# An antibody Fv against GreA

The binder covers a patch of β-strands, neighbouring loops and a little helix on GreA, a transcription elongation factor from a Bacillota bacterium.

Target sequence: MAEQEVFLTMAGLRKLQEDLVYLKTVRRKEAASSMRDALFTGGSWENPDYEMCKMELASIERQIQTLENLLGNAKVIDGQEISTDQVRVGHMVRIHDMETGEEMEFMIVGSVEADPAASKISHRSPVAQALLGRKVGDLVQVDVPAGQFVYKITAICNKTL

Starting design: VH: EVQLLESGGGLVQPGGSLRLSCAASGLTIDRYMMTWVRQAPGKGLEWVSGIYPLVGLVYYADSVKGRFTISRDNSKNTLYLQMNSLRAEDTAVYYCAKNSRRGYSFDYWGQGTLVTVSS VL: DIQMTQSPSSLSASVGDRVTITCRSSQGISNRLAWYQQKPEKAPQSLIYAASNLQSGVPSRFSGSGSGTDFTLTISNLQPEDFATYYCQQGYTFPKTFGGGTKVEIK

In silico complex, binder last:
């Protein structure tokens, strides 16, 4: 019925578009060719090689449908300036851990592009949910099973700080 | 009483893979920064990787970036180090360590697990 | 990366002596300096955190001092169980780095 928005960076959008083209123009054609070859050498559509090729093609078609749905609901988060009056998806945020004194910086992104090693945190994470809508200088409390965390927002930027 | 117990070490050929585990008791690993430190035989200590509590940001030494992946499973209270594309210079005892509350030092260490990379 | 330079690399001392180990960072690290003791074939153990604070259970004959770039570990009244290798470590920035170690041998 209603479809969820999929937040993507411009780079992420380009990557998914390239993946879709590759699936449609390369992988699908190869799988169809493999199916023809298996049918030719096996002599029957019930042989095991044909069935494996058929399952591969079905998997490729599902991947294509998944990518088409993602792209159809995509909202680009870094292609334009976003107001930094409060934390929004697409912002680079700097926070200060009030217990440890450490600072950390990360970009809030859609779940598809979350990558902690690249400092990209899902907008659905407990930390991101607590930060969204808050302003520089705010103290933000996050209560999770592991304990209570308190952060201060020290910067909101549209790109890497 | 805090205990950290590493496992998963062994002999592996260059280019191979291993996954190290660190089972924790007496602490919740998602409350603290957790760290891997290694020591080659007869050599000093080298920091390898760390994972930040809650936020989950991860950090790597340049020598292992792109080949090693730190992770945790909070339901098992266990820290992991997936080591891929192993090289002879990765031969070391690997220690799991907990950062202190202030994040400046490693206040609890496991006993280590030996990884040997050789043909 | 912050380089940690430890000296001396080794020393020999008698029981009862006072020994001093120094550690210098390549840039300012405030008081974010820790000291560890490691005995042969054992894991390191924390001695000092935040330059001067004694870890719980560590004998009072150990002390740490310094801030900025120059740090010192002092062992007063050296005991037979204190022969070990000692490492400093900066906790200021990633990657965390260790000194090269100081081996303390009992004469």
């Amino acid at each position: 019925m209603a479809e969820q928005e999929v937040f993507l960076t411009m780079a992420g959008l380009r990557k998914l578009q390239e993946d879709l083209v590759y699936l449609k123009t390369v992988r699908r054609k190869e799988a169809a060719s493999s199916m023809r070859d298996a049918l030719f050498t096996g002599g029957s559509w019930e042989n095991p090689d044909y069935e494996m090729c058929k399952m591969e093609l079905a998997s490729i078609e599902r991947q294509i449908q998944t990518l088409e749905n993602l792209l159809g609901n995509a909202k680009v988060i870094d292609g334009q300036e976003i107001s930094t009056d409060q934390v929004r998806v697409g912002h680079m945020v700097r926070i200060h851990d009030m217990e440890t004194g450490e600072e950390m910086e990360f970009m809030i992104v859609g779940s598809v592009e979350a990558d902690p090693a690249a400092s990209k945190i899902s907008h659905r994470s407990p930390v991101a949910q607590a930060l969204l809508g808050r302003k520089v200088g705010d103290l933000v409390q996050v209560d999770v099973p592991a304990g209570q965390f308190v952060y201060k927002i020290t910067a909101i930027c549209n790109k890497t700080l | 009483e805090v205990q950290l117990l590493e496992s998963g070490g062994g002999l592996v050929q260059p280019g191979g893979s291993l996954r190290l585990s660190c089972a924790a008791s007496g602490l919740t690993i998602d409350r603290y920064m957790m760290t891997w430190v290694r020591q080659a035989p007869g050599k000093g200590l080298e920091w390898v990787s760390g994972i930040y509590p809650l936020v989950g940001l991860v950090y790597y030494a340049d020598s292992v970036k792109g080949r090693f992946t730190i992770s945790r499973d909070n339901s098992k209270n266990t820290l992991y180090l997936q080591m891929n594309s192993l090289r002879a210079e990765d031969t070391a005892v690997y220690y799991c360590a907990k950062n202190s509350r202030r994040g400046y030092s490693f206040d609890y260490w496991g006993q280590g697990t030996l990884v040997t990379v050789s043909s | 990366d912050i380089q940690m330079t430890q000296s001396p690399s080794s020393l020999s001392a008698s029981v009862g002596d006072r020994v001093t180990i120094t550690c210098r960072s390549s840039q300012g690290i405030s008081n974010r300096l820790a000291w560890y003791q490691q005995k042969p074939e054992k894991a390191p153990q924390s001695l000092i955190y935040a330059a001067s604070n004694l870890q719980s259970g560590v004998p009072s004959r150990f002390s740490g001092s310094g801030s900025g770039t120059d740090f010192t570990l002092t062992i007063s009244n050296l005991q037979p169980e204190d022969f070990a290798t000692y490492y400093c470590q900066q906790g200021y920035t990633f990657p965390k780095t260790f000194g090269g170690g100081t081996k303390v041998e009992i004469k």

All structures and binding effects here are predictions from modelled interfaces, not measurements. Binder residues are marked HC (heavy chain) or LC (light chain) and numbered sequentially along each chain; unmarked residues are the target's. Each candidate is built from, and compared with, the incumbent, the best design so far.

## Candidate 1

HC Leu57, in CDR-H2, rests against Met104, Phe106, Ser119 and Ile121. What does HC L57V do?

Prediction: It scores below the starting design, with no reliable pose. Valine is probably too short to reach across this largely hydrophobic patch.

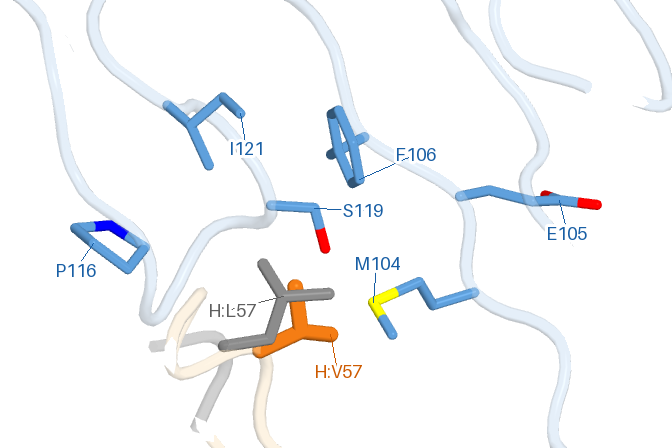
HC L57V near Met104, Phe106 and Ile121, with the old side chain gray, the new one orange and target residues blue. Only one of the repeated predictions is pictured each time, with dashes for its possible hydrogen bonds; the discussion ignores those that don't recur across predictions.

## Candidate 2

HC Val58, also in CDR-H2, touches Ala117. How does HC V58L fare?

Prediction: A gain, making this the incumbent. The leucine contacts both Pro116 and Ala117 and forms a backbone-to-backbone hydrogen bond with Pro116, while HC Tyr52 gains a hydrogen bond to Thr100. The longer side chain may seat CDR-H2 more snugly.

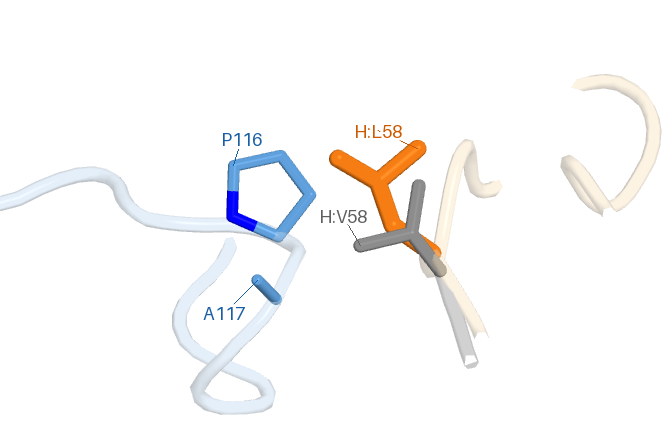
HC V58L beside Pro116 and Ala117.

## Candidate 3

HC Leu54, in CDR-H2, lies among Pro126, Val142, Val144, Phe149 and Tyr151. What follows from HC L54R?

Prediction: This is expected to be a much weaker binder, and its placement is uncertain. Burying a charge among nonpolar side chains is the likely cost.

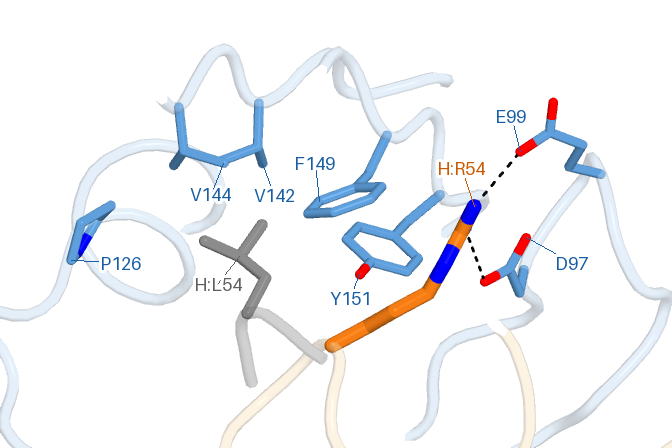
HC L54R with Val142, Val144, Phe149 and Tyr151.

## Candidate 4

HC Tyr104, in CDR-H3, leans on Thr100 and hydrogen-bonds to its backbone. What is the effect of HC Y104L?

Prediction: The candidate scores above the incumbent and replaces it. The leucine has no consistent target contact, but LC Arg32 now bonds to the Thr100 backbone. Removing the large ring may let the light chain approach.

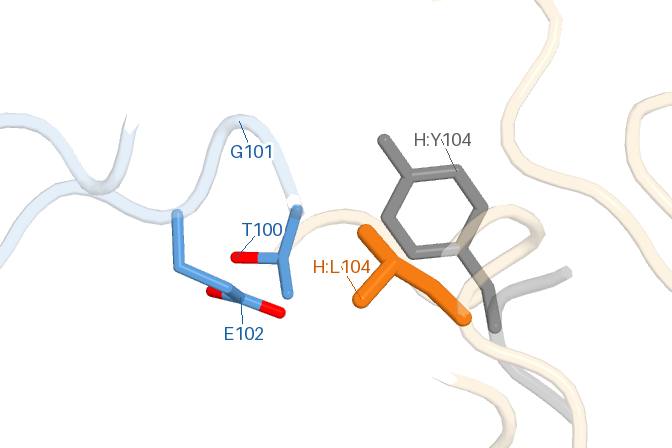
HC Y104L by Thr100, Gly101 and Glu102.

## Candidate 5

HC Arg101, in CDR-H3, forms salt bridges with Asp97 and Glu99. How does HC R101N compare?

Prediction: A large loss, with no dependable pose. Short, neutral asparagine cannot form salt bridges, which suggests that this acidic spot needs a positive partner.

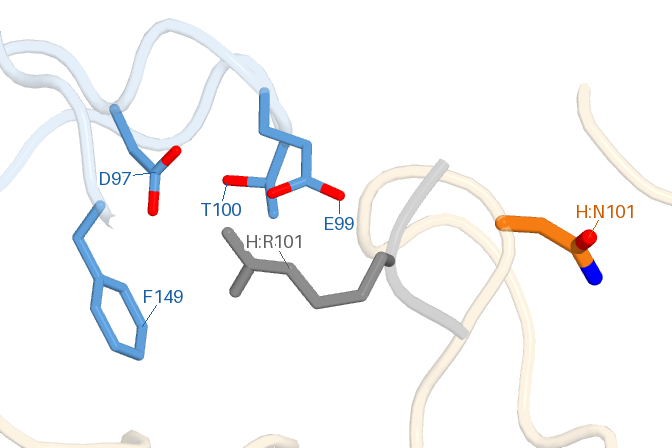
HC R101N laid onto the earlier pose, near Asp97 and Glu99.

## Candidate 6

In CDR-H2, HC Tyr52 hydrogen-bonds to Asp97 and Thr100 and contacts Glu102 and Met104. HC Val55 nestles among Met104, Phe106, Ile121, Val127 and Tyr151, and HC Gly56 grazes Pro116. What happens with HC Y52F, V55W and G56F together?

Prediction: The trio scores far below the incumbent and cannot be placed with confidence. A hydroxyl disappears and bulky rings replace small residues, so crowding is plausible, but no single substitution can be blamed.

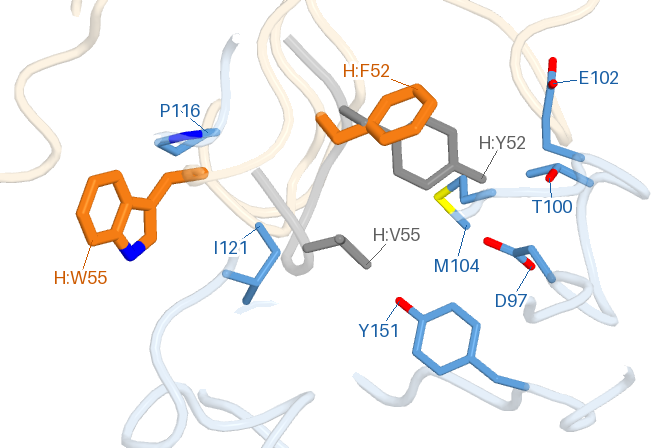
HC V55W and Y52F laid onto the earlier pose, with Asp97, Thr100, Met104 and Ile121.

## Candidate 7

The incumbent's HC Leu104 has no lasting contact with GreA. What does HC L104H bring?

Prediction: The two are about level, and leucine stays. Histidine contacts Thr100 and Glu102, hydrogen-bonding to the backbone of the former and to the latter, but LC Arg32 loses its bond to Thr100. These changes may cancel out.

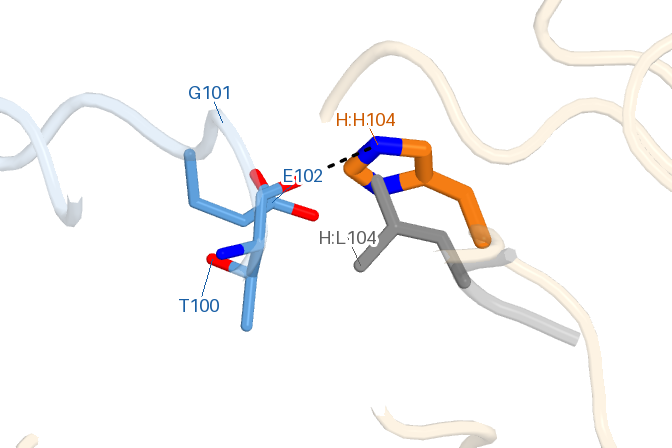
HC L104H next to Thr100 and Glu102.

## Candidate 8

HC Val55 sits in the hydrophobic cluster around Phe106, Ile121 and Val127. What comes of HC V55M?

Prediction: Much weaker binding is expected, and no clear pose emerges. Methionine is also nonpolar, so its extra length is the likely problem in a space that compact valine already fills.

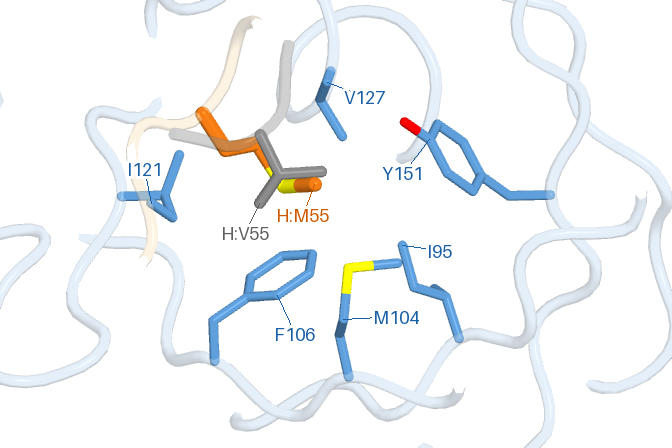
HC V55M among Met104, Phe106, Ile121 and Val127.

## Candidate 9

HC Arg101 pairs with Asp97 and Glu99. How does HC R101W perform?

Prediction: It scores far below the incumbent, without a trustworthy pose. Both small asparagine and large tryptophan fare badly here, pointing to the missing charge more than to size.

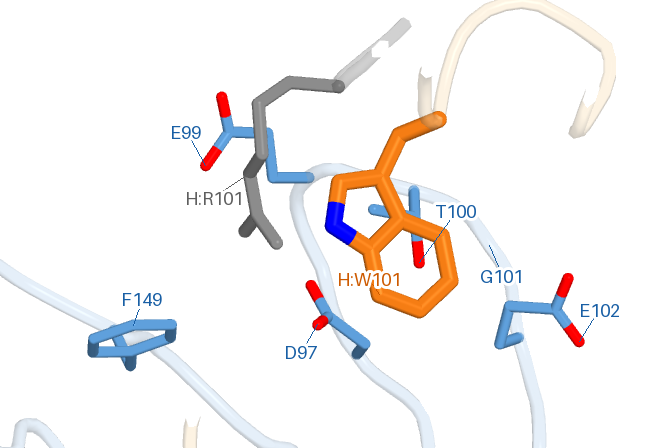
HC R101W laid onto the earlier pose, by Asp97, Glu99 and Phe149.

## Candidate 10

HC Pro53, in CDR-H2, presses against Phe149. What does HC P53G change?

Prediction: The loss is large and the binding position unresolved. Glycine offers no ring to meet Phe149, and its flexibility probably loosens the loop that presents HC Leu54 and HC Val55.

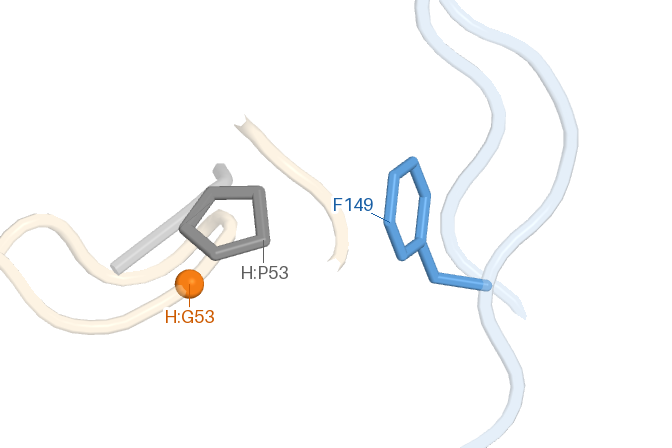
HC P53G opposite Phe149.

## Candidate 11

HC Tyr52 bonds to Asp97 and Thr100, HC Leu54 meets the cluster around Phe149, and HC Arg101 pairs with Asp97 and Glu99. What results from combining HC Y52I, L54S and R101L?

Prediction: A far weaker binder is expected, in a different pose. HC Ile52 touches Pro48 and Glu51, and HC Ser54 touches Met55. HC Leu101 meets Ala31, Cys53 and Glu56, with a backbone hydrogen bond to Ser34. Removing polar and hydrophobic anchors together probably leaves too little to hold the original site.

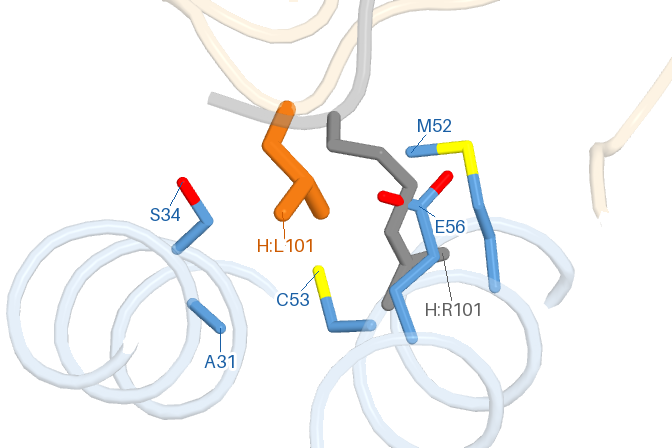
HC R101L, with the old binder laid onto the new pose, near Ala31, Ser34, Cys53 and Glu56.

## Candidate 12

HC Leu104 makes no persistent target contact. Where does HC L104A land?

Prediction: Below the incumbent. Alanine only brushes Glu102, and HC Tyr52 loses its packing against that residue. With leucine and histidine ahead of both tyrosine and alanine, a medium-sized side chain seems to support the neighbouring contacts best.

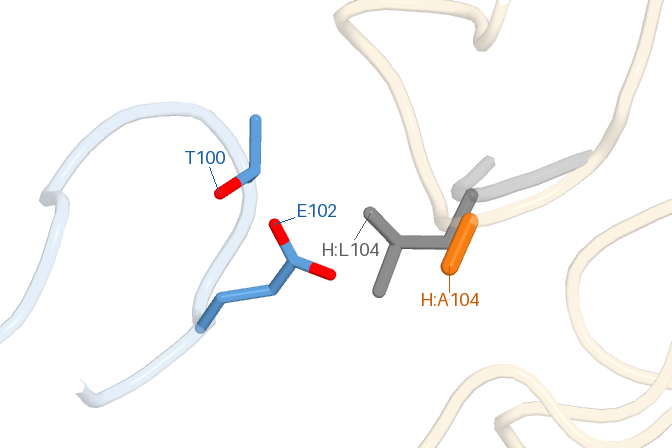
HC L104A near Thr100 and Glu102.

## Candidate 13

HC Gly56 makes only glancing contact with Pro116. What is the result of HC G56W?

Prediction: A large loss, with no well-defined pose. There may be no room for a ring, or the loop may need a backbone shape that favors glycine. Either would also fit candidate 6, which has phenylalanine here.

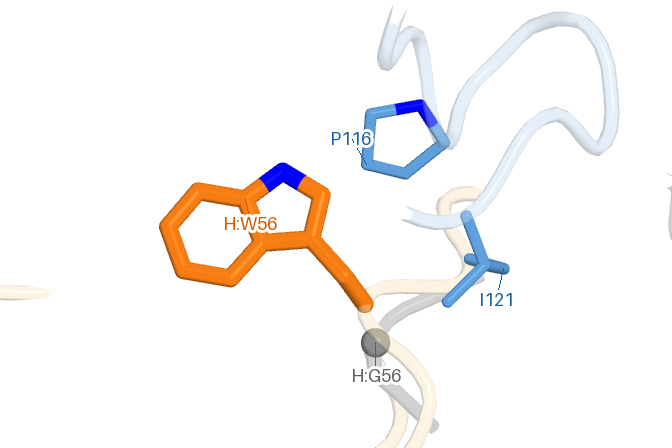
HC G56W laid onto the earlier pose, beside Pro116 and Ile121.

## Candidate 14

LC Lys96, in CDR-L3, forms a salt bridge with Glu102. How does LC K96R fare?

Prediction: Expected to be a stronger binder, it becomes the incumbent. The salt bridge persists and HC Leu104 settles against Thr100, although LC Arg32 loses its bond to that residue's backbone. Arginine's longer reach and broad charged group may suit the carboxylate better.

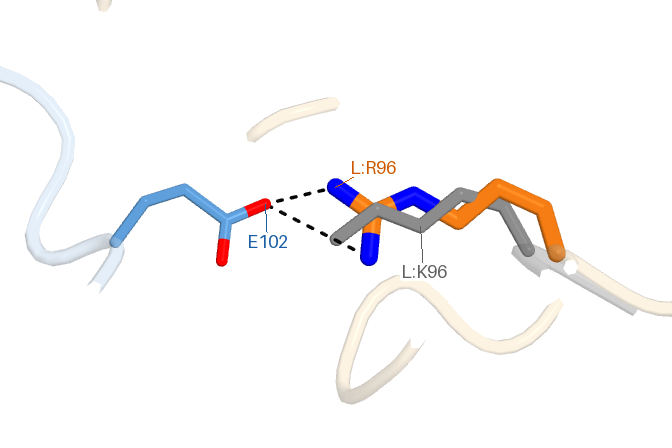
LC K96R with Glu102.

## Candidate 15

HC Tyr59, in CDR-H2, just skims Met104. What does HC Y59I do?

Prediction: It scores far below the incumbent. The isoleucine has no regular target contact, HC Tyr52 loses its hydrogen bonds to Asp97 and Thr100, and HC Leu57 leaves Met104, though HC Arg31 gains contact with Phe149. The tyrosine ring probably braces its neighbours.

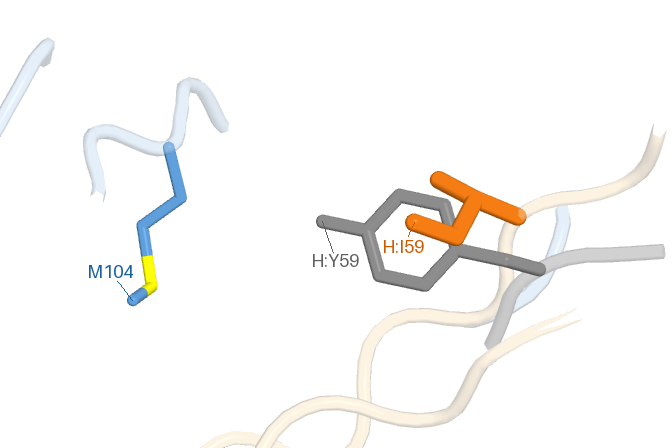
HC Y59I near Met104.

## Candidate 16

HC Tyr52 bonds to Asp97 and Thr100 and touches Glu102 and Met104. In CDR-H3, HC Asn99 has no stable target contact, while HC Arg101 pairs with Asp97 and Glu99 and also touches Thr100 and Phe149. What do HC Y52Q, N99Q and R101K do together?

Prediction: A gain, and the incumbent changes. HC Gln52 keeps only the Met104 contact, HC Gln99 hydrogen-bonds to Glu102, and HC Lys101 retains the Glu99 salt bridge and the Thr100 contact. The new bond and preserved charge may outweigh the lost Asp97 interactions, but the credit cannot be divided.

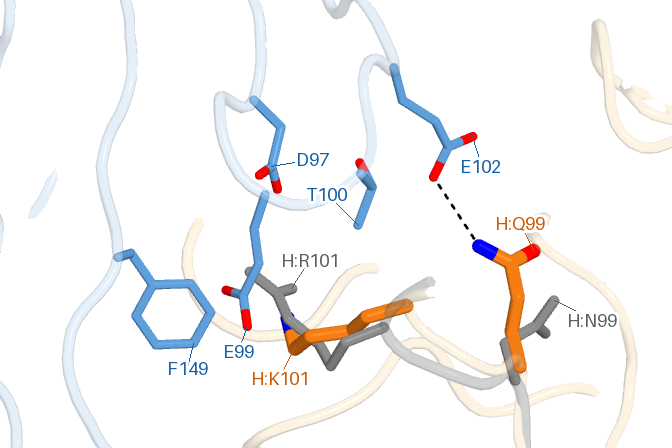
HC R101K and N99Q with Asp97, Glu99, Thr100 and Glu102.

## The resulting design

Candidate 16 is the best overall, carrying HC Y52Q, V58L, N99Q, R101K and Y104L plus LC K96R. It scores far above the start, and its interface is modelled with confidence.

Final design: VH: EVQLLESGGGLVQPGGSLRLSCAASGLTIDRYMMTWVRQAPGKGLEWVSGIQPLVGLLYYADSVKGRFTISRDNSKNTLYLQMNSLRAEDTAVYYCAKQSKRGLSFDYWGQGTLVTVSS VL: DIQMTQSPSSLSASVGDRVTITCRSSQGISNRLAWYQQKPEKAPQSLIYAASNLQSGVPSRFSGSGSGTDFTLTISNLQPEDFATYYCQQGYTFPRTFGGGTKVEIK

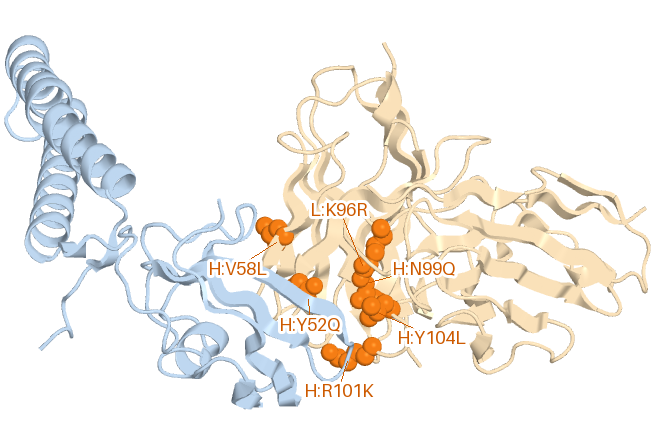
The whole final complex, with the target pale blue, the binder pale orange and side chains that differ from the start as orange spheres.

## What this target wants

The predictions favor a close-fitting hydrophobic CDR-H2: HC Pro53 and HC Leu54 at Phe149, and compact HC Val55 and longer HC Leu57 at Met104, Phe106 and Ile121. HC Leu58 suits Pro116 and Ala117, while HC Gly56 and HC Tyr59 appear to maintain the loop's fit.

At the acidic edge, they favor positive charge, with lysine or arginine at HC 101 facing Glu99, and LC Arg96 facing Glu102. HC Arg31 also pairs with Glu99, though it is never varied. HC 104 does best with medium-sized leucine or histidine. Glutamines at HC 52 and 99 are supported only as part of a combination.

They disfavor charge at HC 54, added bulk at HC 55 or 56, a neutral HC 101, and trimming HC 53, 57 or 59.